Target, the N-terminal domain-containing protein of anthranilate synthase component I from a Gammaproteobacteria bacterium: MSQQRIPISVEILADMETPLSVFKKLGNKPFSYLFESVEGGEKWARYSLIGLPSSTVIKVYKNTIQIYEDGQIVEEVTSQDPLKFIEEYQEDINVKLNDELPAFTGGLVGYLGYDCIRYIEPKLSSSNLPDPLGTPDALFMVSEEVAVFDNLHNKLHLIVLSKSESEKDIARAEERLRDLSDKLNHPLIPENSEEITDPVTEKDFISGFGEKEFKQS

Starting design, a 93-residue minibinder: MITLRDALRLLLEYDPDAEITVVLGSRPPLPLEEARERYRRAFERLEGAEVREVDGESSRGRRAAVVYARTPETATLVVHYDNGSIMFLAKRR

Structure prediction before any mutation:
């Protein structure tokens, strides 16, 4: 039974923060990202997207799809069409839509590696070179905790998807939001002493899409 | 008719060695025509951009607005459904 997930949010005036400072305080760990995107109008680079560490990660190796929860494989599926599996996985996330929230309130964020050509033209993927790092053909973070920074108004939207629409899960998401707000005001981790580990993939994403709009403003 | 497979094909035609980042997300409801215009305007601001718009359909038959923009350095493809979107960014190495 697919339960509906509710985006719970709070809006914070962030006069003393930047997208990078928010990322350093709340993300900056494996399976997090900083995604700079520019959306137009008459305004300059307006939104940055900060993904907090994802507990659910999907890795694709050829026809094998592994779903990790907190670093442990919880499901392994064989699929003849992994890209279709990913499409359906996203469509099956039952998020309550709310037009009062920012455009992105959670979902799949990831990359497609070079060997993804095998899913289009298998015979063109002729290299079977060993990969001692075990790099997946595709990796997706299920992004459930997101900070959306409005660069124009210096406002930060913190968004947490509840596990379900039950009162208990909504209260947990609200408590999580309060904890995140507290970390922004009173960081517990000293700056420059924190090391970033890259467990298998890049820990930071910076979108070239946003960079191009940046240059044209 | 526009699947992840189709999108990947378009992006690999742009540059077969490109790094491809994908964002799939739930979005607030936005009529397809309004979304198409919003993405078109945003992409037309990119220097040197060639922008194309098409109608599309997901593998489960959901109608989509598709906007594809390419520049010398990047190609961006957005597939917008009434309840979500897929955004691809292909970046030349």
């Amino acid at each position: 039974m697919s339960q509906q997930r509710i985006p719970i949010s709070v809006e914070i005036l962030a006069d003393m923060e930047t997208p990078l400072s928010v990322f350093k305080k709340l993300g900056n760990k494996p399976f997090s990202y900083l995604f700079e995107s520019v959306e137009g109008g008459e305004k300059w680079a307006r939104y940055s997207l900060i993904g907090l560490p994802s507990s659910t990660v999907i890795k694709v190796y050829k026809n094998t799809i592994q779903i990790y929860e907190d670093g442990q494989i919880v499901e392994e599926v064989t699929s003849q069409d992994p890209l279709k599996f990913i499409e359906e996985y996203q469509e099956d996330i039952n998020v309550k839509l709310n037009d009062e929230l920012p455009a992105f309130t959670g979902g799949l964020v990831g990359y497609l590696g070079y060997d993804c050509i095998r899913y289009i033209e298998p015979k063109l993927s002729s290299s079977n070179l060993p990969d001692p790092l075990g790099t997946p053909d595709a990796l997706f973070m299920v992004s459930e905790e997101v900070a959306v920074f409005d660069n124009l108004h210096n406002k930060l939207h913190l968004i947490v998807l509840s596990k379900s629409e039950s009162e208990k899960d909504i209260a947990r998401a609200e408590e999580r939001l309060r904890d995140l707000s507290d970390k922004l005001n009173h960081p517990l981790i000293p700056e420059n002493s924190e090391e970033i580990t890259d467990p298998v993939t890049e820990k930071d994403f910076i979108s070239g899409f946003g960079e191009k709009e940046f240059k044209q403003s | 008719m526009i699947t992840l497979r189709d999108a990947l094909r378009l992006l690999l035609e742009y540059d077969p060695d490109a790094e491809i980042t994908v964002v799939l997300g739930s979005r607030p409801p936005l009529p397809l025509e309004e979304a198409r215009e919003r993405y078109r305007r945003a992409f037309e601001r990119l220097e040197g951009a060639e922008v194309r718009e098409v109608d599309g359909e997901s593998s489960r038959g959901r109608r989509a607005a598709v906007v594809y923009a390419r520049t010398p350095e990047t190609a961006t493809l957005v597939v917008h459904y009434d309840n979500g979107s897929i955004m691809f960014l292909a970046k030349r190495r």

The binder's first helix lies against target L83, I86, C116, I117 and I120, while its first strand pairs with the target backbone around L108 to L112. All structures and binding outcomes here are computed, not measured. Each candidate carries swaps in the binder and is compared with the reference, the best design so far.

## R9W+E47D

True or false: R9W+E47D is predicted to outperform the reference.

Result: False, it underperforms, with no reliable binding pose. In the reference, R9 in the first helix rests on target I120, while loop residue E47 makes no lasting contact. Tryptophan adds bulk and removes a charge, but this pair cannot tell us which swap is responsible.

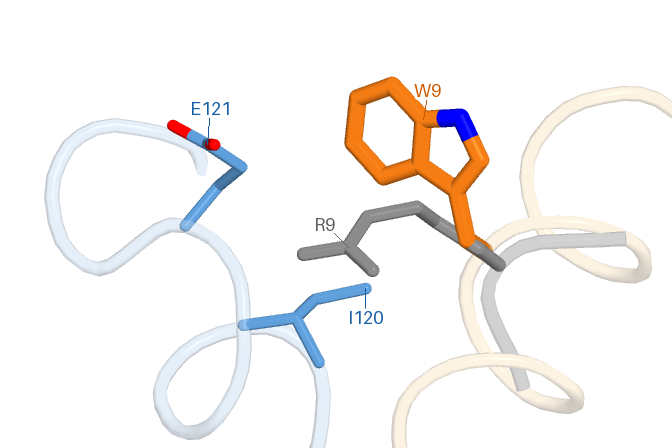
R9W near target I120 and E121, with the old side chain gray, the new one orange and target residues blue. These views use one predicted model apiece and draw its polar contacts as dashes; the text follows the consensus of the predictions, so the two can differ.

## L4V+F43D

If we swap in L4V+F43D, does the modelled grip change?

Result: Yes, it weakens, and no convincing pose emerges. L4 in the first helix normally nestles against target L83, I86 and E87, which a shorter valine may struggle to reach. F43 in the second helix has no steady target contact, but replacing its ring with a charge could unsettle the fold.

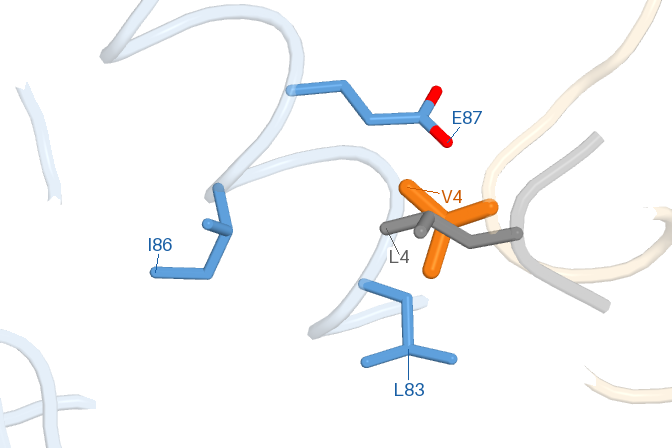
L4V near target L83, I86 and E87.

## L46Y+S58N

How does L46Y+S58N stack up on predicted binding?

Result: Roughly level. Loop position 46 stays clear of the target. In the second strand, asparagine turns a glancing contact with target E91 into a hydrogen bond, but binder S59 loses its bond to target E87, perhaps an even trade.

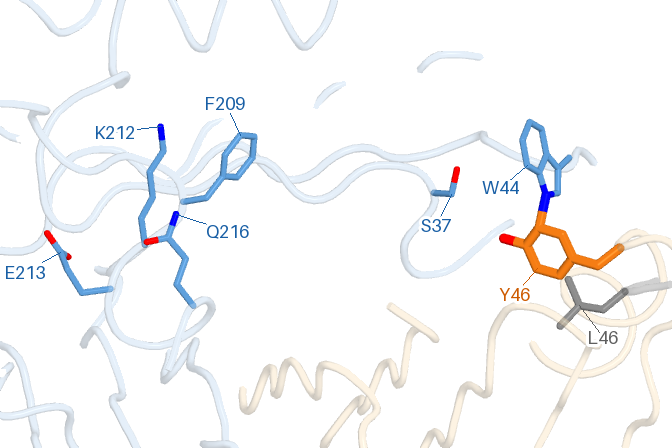
L46Y near target W44, F209 and K212.

## L46M+T76A

With L46M+T76A, is predicted binding tightened or loosened?

Result: Seemingly neither. Methionine only grazes target I206 and G208, and position 76 in the fourth strand remains out of contact. The binder shifts and adds packing on target Y111 and L112, without evident benefit.

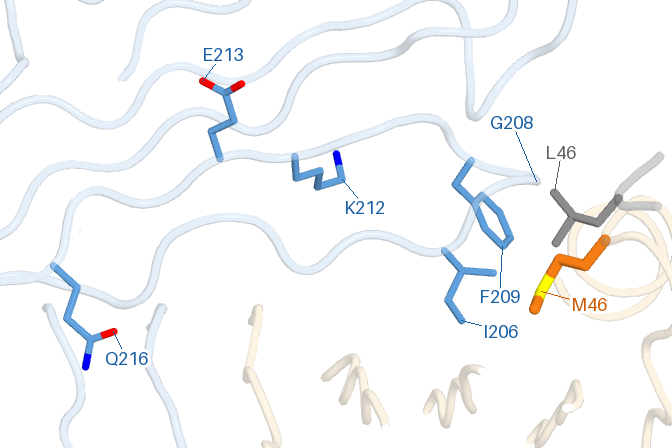
L46M near target I206, G208 and F209.

## G25D

Would G25D be expected to raise or lower binding?

Result: Neither, most likely. This first-strand glycine skims target Q90, F104, G106 and G107. Aspartate settles against F104, but the shifted binder loses packing on target L83, V95 and D99, which may cancel any gain.

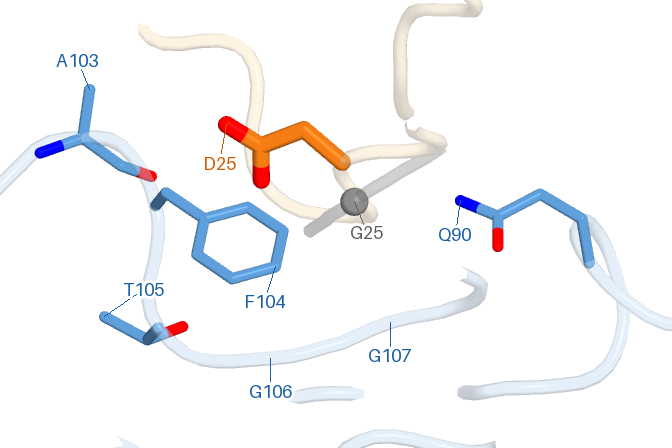
G25D near target Q90, F104 and G106.

## G25L+P28I

Does G25L+P28I reduce predicted binding?

Result: No, binding holds. Leucine only brushes target F104, and isoleucine gives up the loop proline's contacts with target N98 and D99. Other contacts rearrange as the binder moves. Neither original residue seems essential.

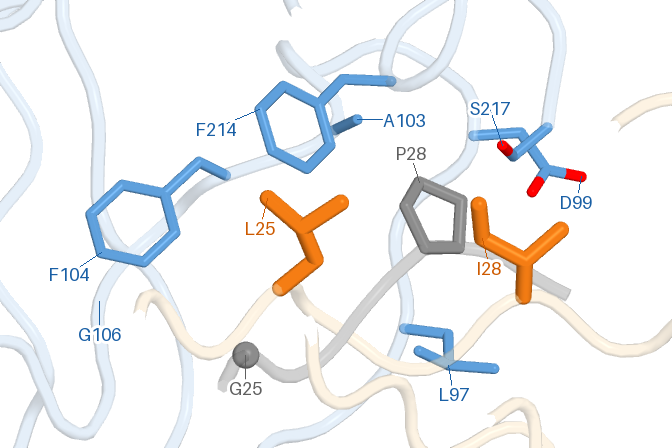
G25L+P28I near target L97, D99 and F104.

## R45Y+R60H

True or false: R45Y+R60H should beat the reference in modelled binding.

Result: False, the two tie. Position 45 in the second helix stays marginal, moving from target G40 to W44 and E213. Loop residue 60 trades salt bridges with target E91 and D92 for hydrogen bonds to E88 and E91. These bonds, or new packing elsewhere on target F205 and I206, may compensate.

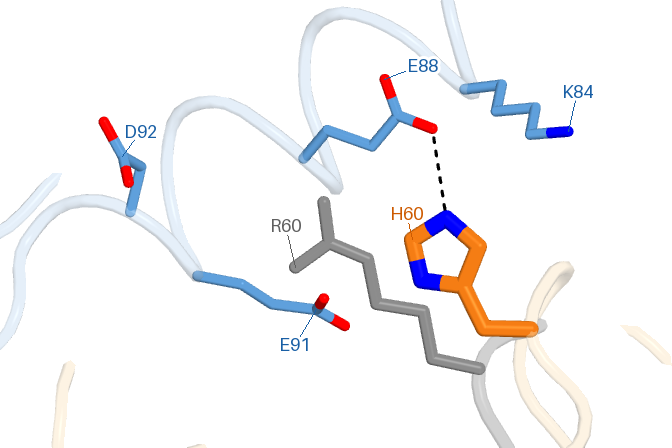
R60H near target E88, E91 and D92.

## L24E

If we swap in L24E, is the binder expected to hold on any differently?

Result: Yes, it loses hold, leaving no dependable pose. L24 in the first strand pairs its backbone with target L108 and packs against Q90, L108 and F140. Burying a charge in this largely oily spot is probably too costly.

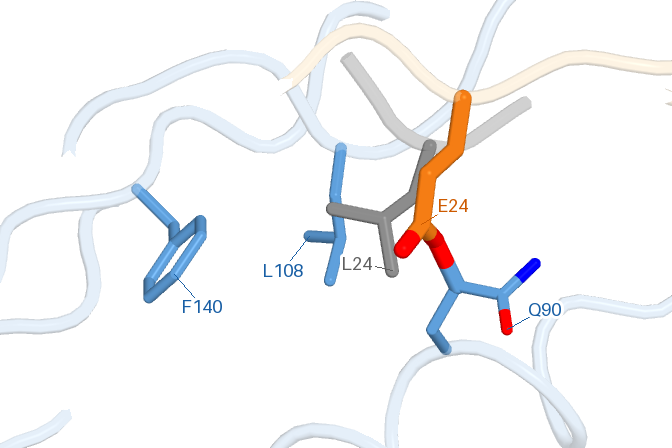
L24E near target Q90, L108 and F140.

## V54F+T74R

How does V54F+T74R compare with the reference on predicted binding?

Result: Far ahead, and it becomes the reference. Neither position, in the second and fourth strands respectively, steadily touches the target before or after. The binder shifts, gaining a backbone hydrogen bond between S59 and target E87 and losing L4's packing on target L83. These changes hardly explain so large a gain, and neither swap can be credited alone.

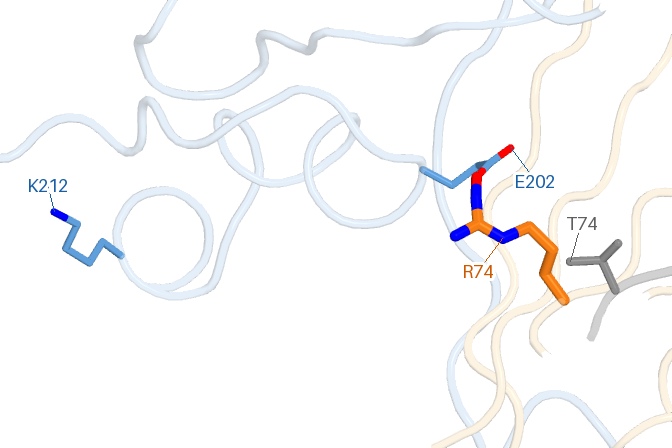
T74R near target E202 and K212.

## Y39R

Does Y39R tighten or loosen modelled binding?

Result: It loosens it, by the look of it. The second-helix tyrosine has no regular target contact, whereas arginine forms a salt bridge with target E39. However, the binder moves and S59's backbone bond to target E87 disappears. The tyrosine may help support the fold, and a new salt bridge is no guarantee of improvement.

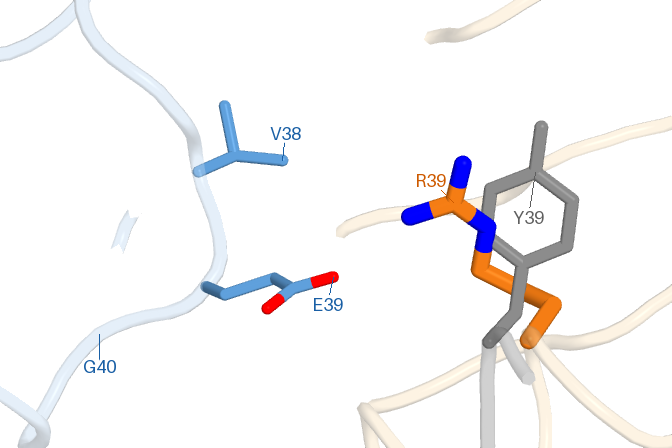
Y39R near target V38, E39 and G40.

## R9W

Would R9W on its own be expected to raise or lower binding?

Result: Lower it, most likely. In this reference, R9 both packs on target I120 and forms a salt bridge with E121. Tryptophan touches I120, E121 and L124 but cannot pair charges. Arginine's long stem and positive tip seem better suited to this mixed surface.

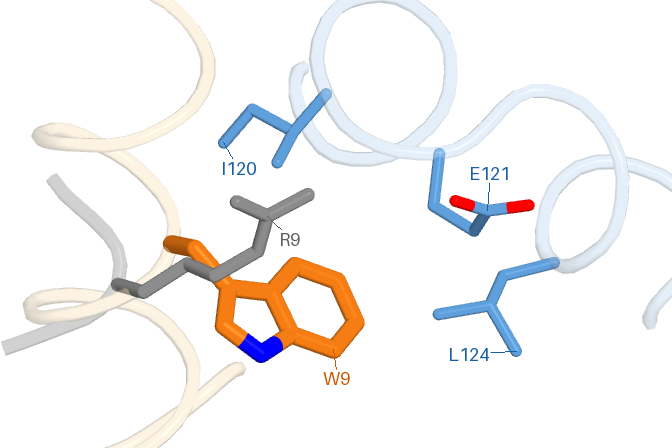
R9W near target I120, E121 and L124.

## L11M

Does L11M reduce predicted binding?

Result: No, it increases it, and L11M joins the reference. Neither side chain at this first-helix position makes steady target contact. In the shifted complex, L4 regains packing on target L83 and a backbone bond to E87, while some packing on target I120, L112 and F140 is lost. Flexible methionine may act indirectly by reseating the helix.

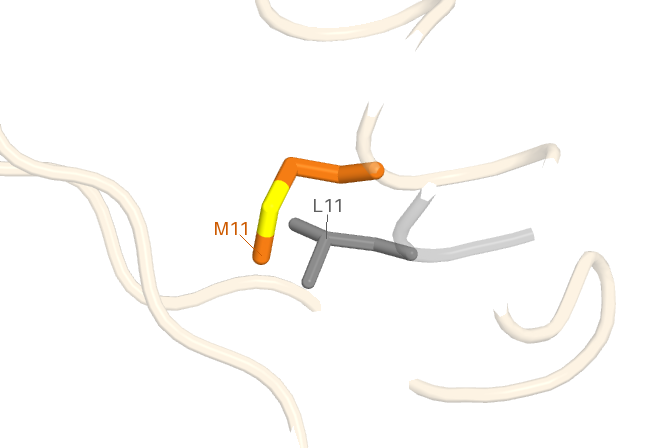
L11M, with no target residue close enough to be drawn.

## R5F+S26L

True or false: R5F+S26L is predicted to bind better than the reference.

Result: False, it falls far behind. Phenylalanine in the first helix packs on target L83 and I120 but forfeits R5's salt bridge with D81 and hydrogen bond to the Y119 backbone. Leucine in the first strand adds target V95 to an existing L97 contact. The binder shifts, also losing L4's bond to target E87 and R9's packing on I120. Losing R5's polar anchor is a plausible cause, though the swaps are not separated.

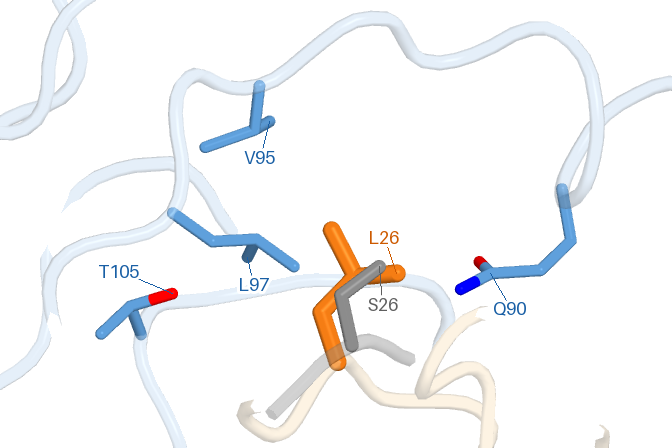
S26L near target Q90, V95 and L97.

## L30I

If we swap in L30I, does the predicted hold change?

Result: Yes, it slackens. This loop position has no persistent target contact either way, and the moved binder even gains packing between P28 and target L97. The contacts do not explain the decline.

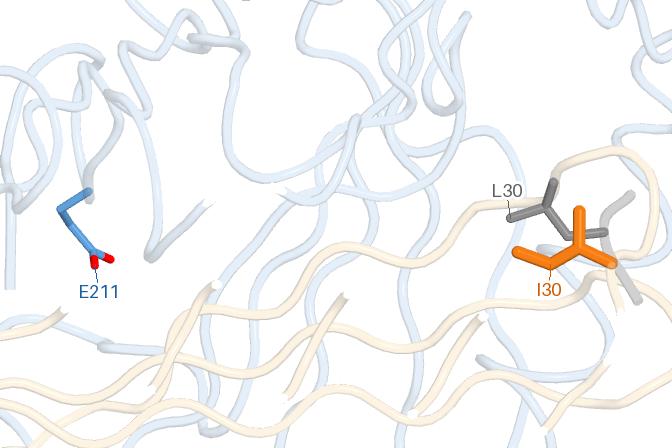
L30I near target E211.

## L12I

How does L12I stack up in modelled binding?

Result: Behind the reference. Isoleucine keeps this first-helix position on target I117 and adds I120. Yet despite new hydrogen bonds elsewhere, L4 loses its packing on target L83 and its bond to E87. Isoleucine branches close to the backbone, which may seat the helix less well.

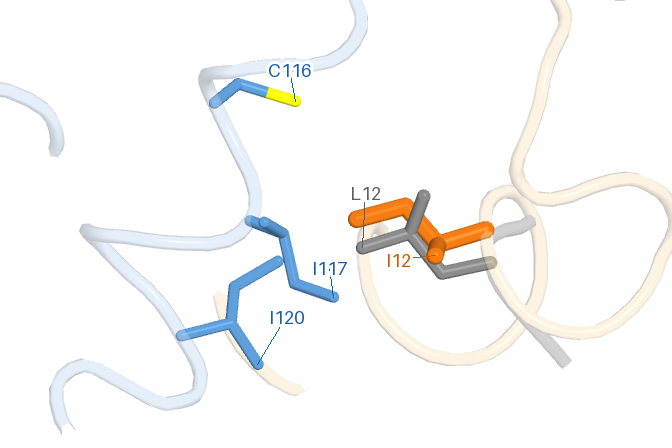
L12I near target C116, I117 and I120.

## L10I+R38E

With L10I+R38E, is predicted binding tightened or loosened?

Result: Tightened, by the look of it, and both swaps are kept. Position 10 in the first helix stays off the target. R38 in the second helix no longer has a steady partner in this reference, whereas glutamate lies against target K212. A negative charge plausibly suits that lysine, though L10I may also contribute.

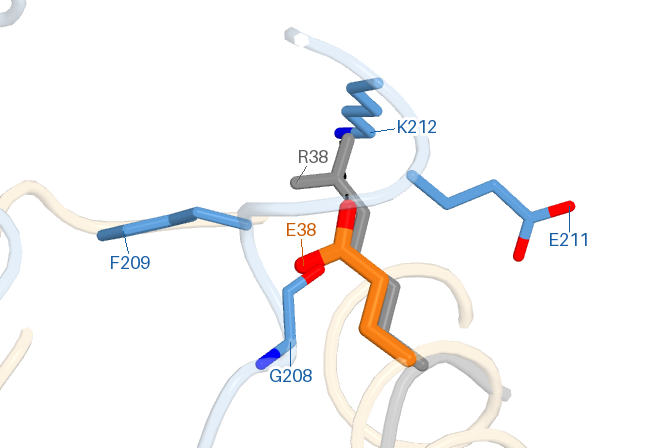
R38E near target G208, F209, E211 and K212.

## What this target wants

The best design carries L10I+L11M+R38E+V54F+T74R and is predicted to bind far better than the start: MITLRDALRIMLEYDPDAEITVVLGSRPPLPLEEAREEYRRAFERLEGAEVREFDGESSRGRRAAVVYARTPERATLVVHYDNGSIMFLAKRR

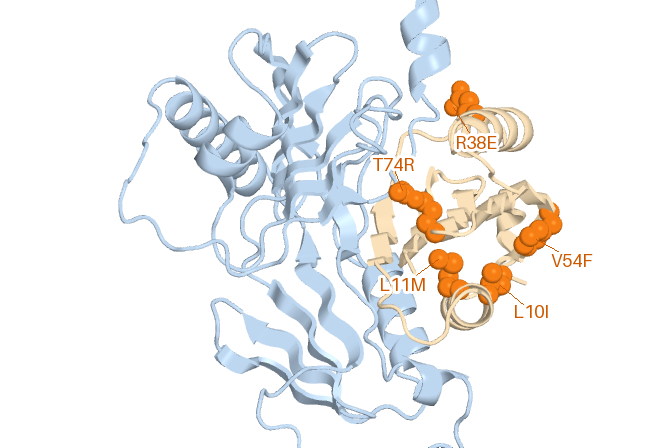
The whole final complex, with the target pale blue, the binder pale orange and side chains that differ from the start as orange spheres.

The predictions favor a hydrophobic helix face, with binder L4 against target L83 and I86, and binder L8 and L12 against the patch of L112, C116, I117 and I120. Beside them, they favor arginines at 5, reaching target D81 and Y119, and at 9, near I120 and E121.

The first strand supplies the other anchor. Binder I20, V22 and L24 pair backbones with target L112, G110 and L108, while V22, V23 and L24 provide nonpolar packing. Around the rim, the best model matches charges: binder E34 and E38 meet target K212, binder R60 meets E91, and binder R74 now reaches D204. Binder F88 rests on target F205 and I206.

The predictions argue against a charge at binder position 24, tryptophan at 9, isoleucine at 12 or 30, arginine at 39 and, less certainly, phenylalanine at 5 or valine at 4. Positions 25, 28, 45, 46, 58, 60 and 76 tolerate the swaps tried. Overall, the models favor preserving the helix and strand anchors while varying the residues around them, including those that never touch the target.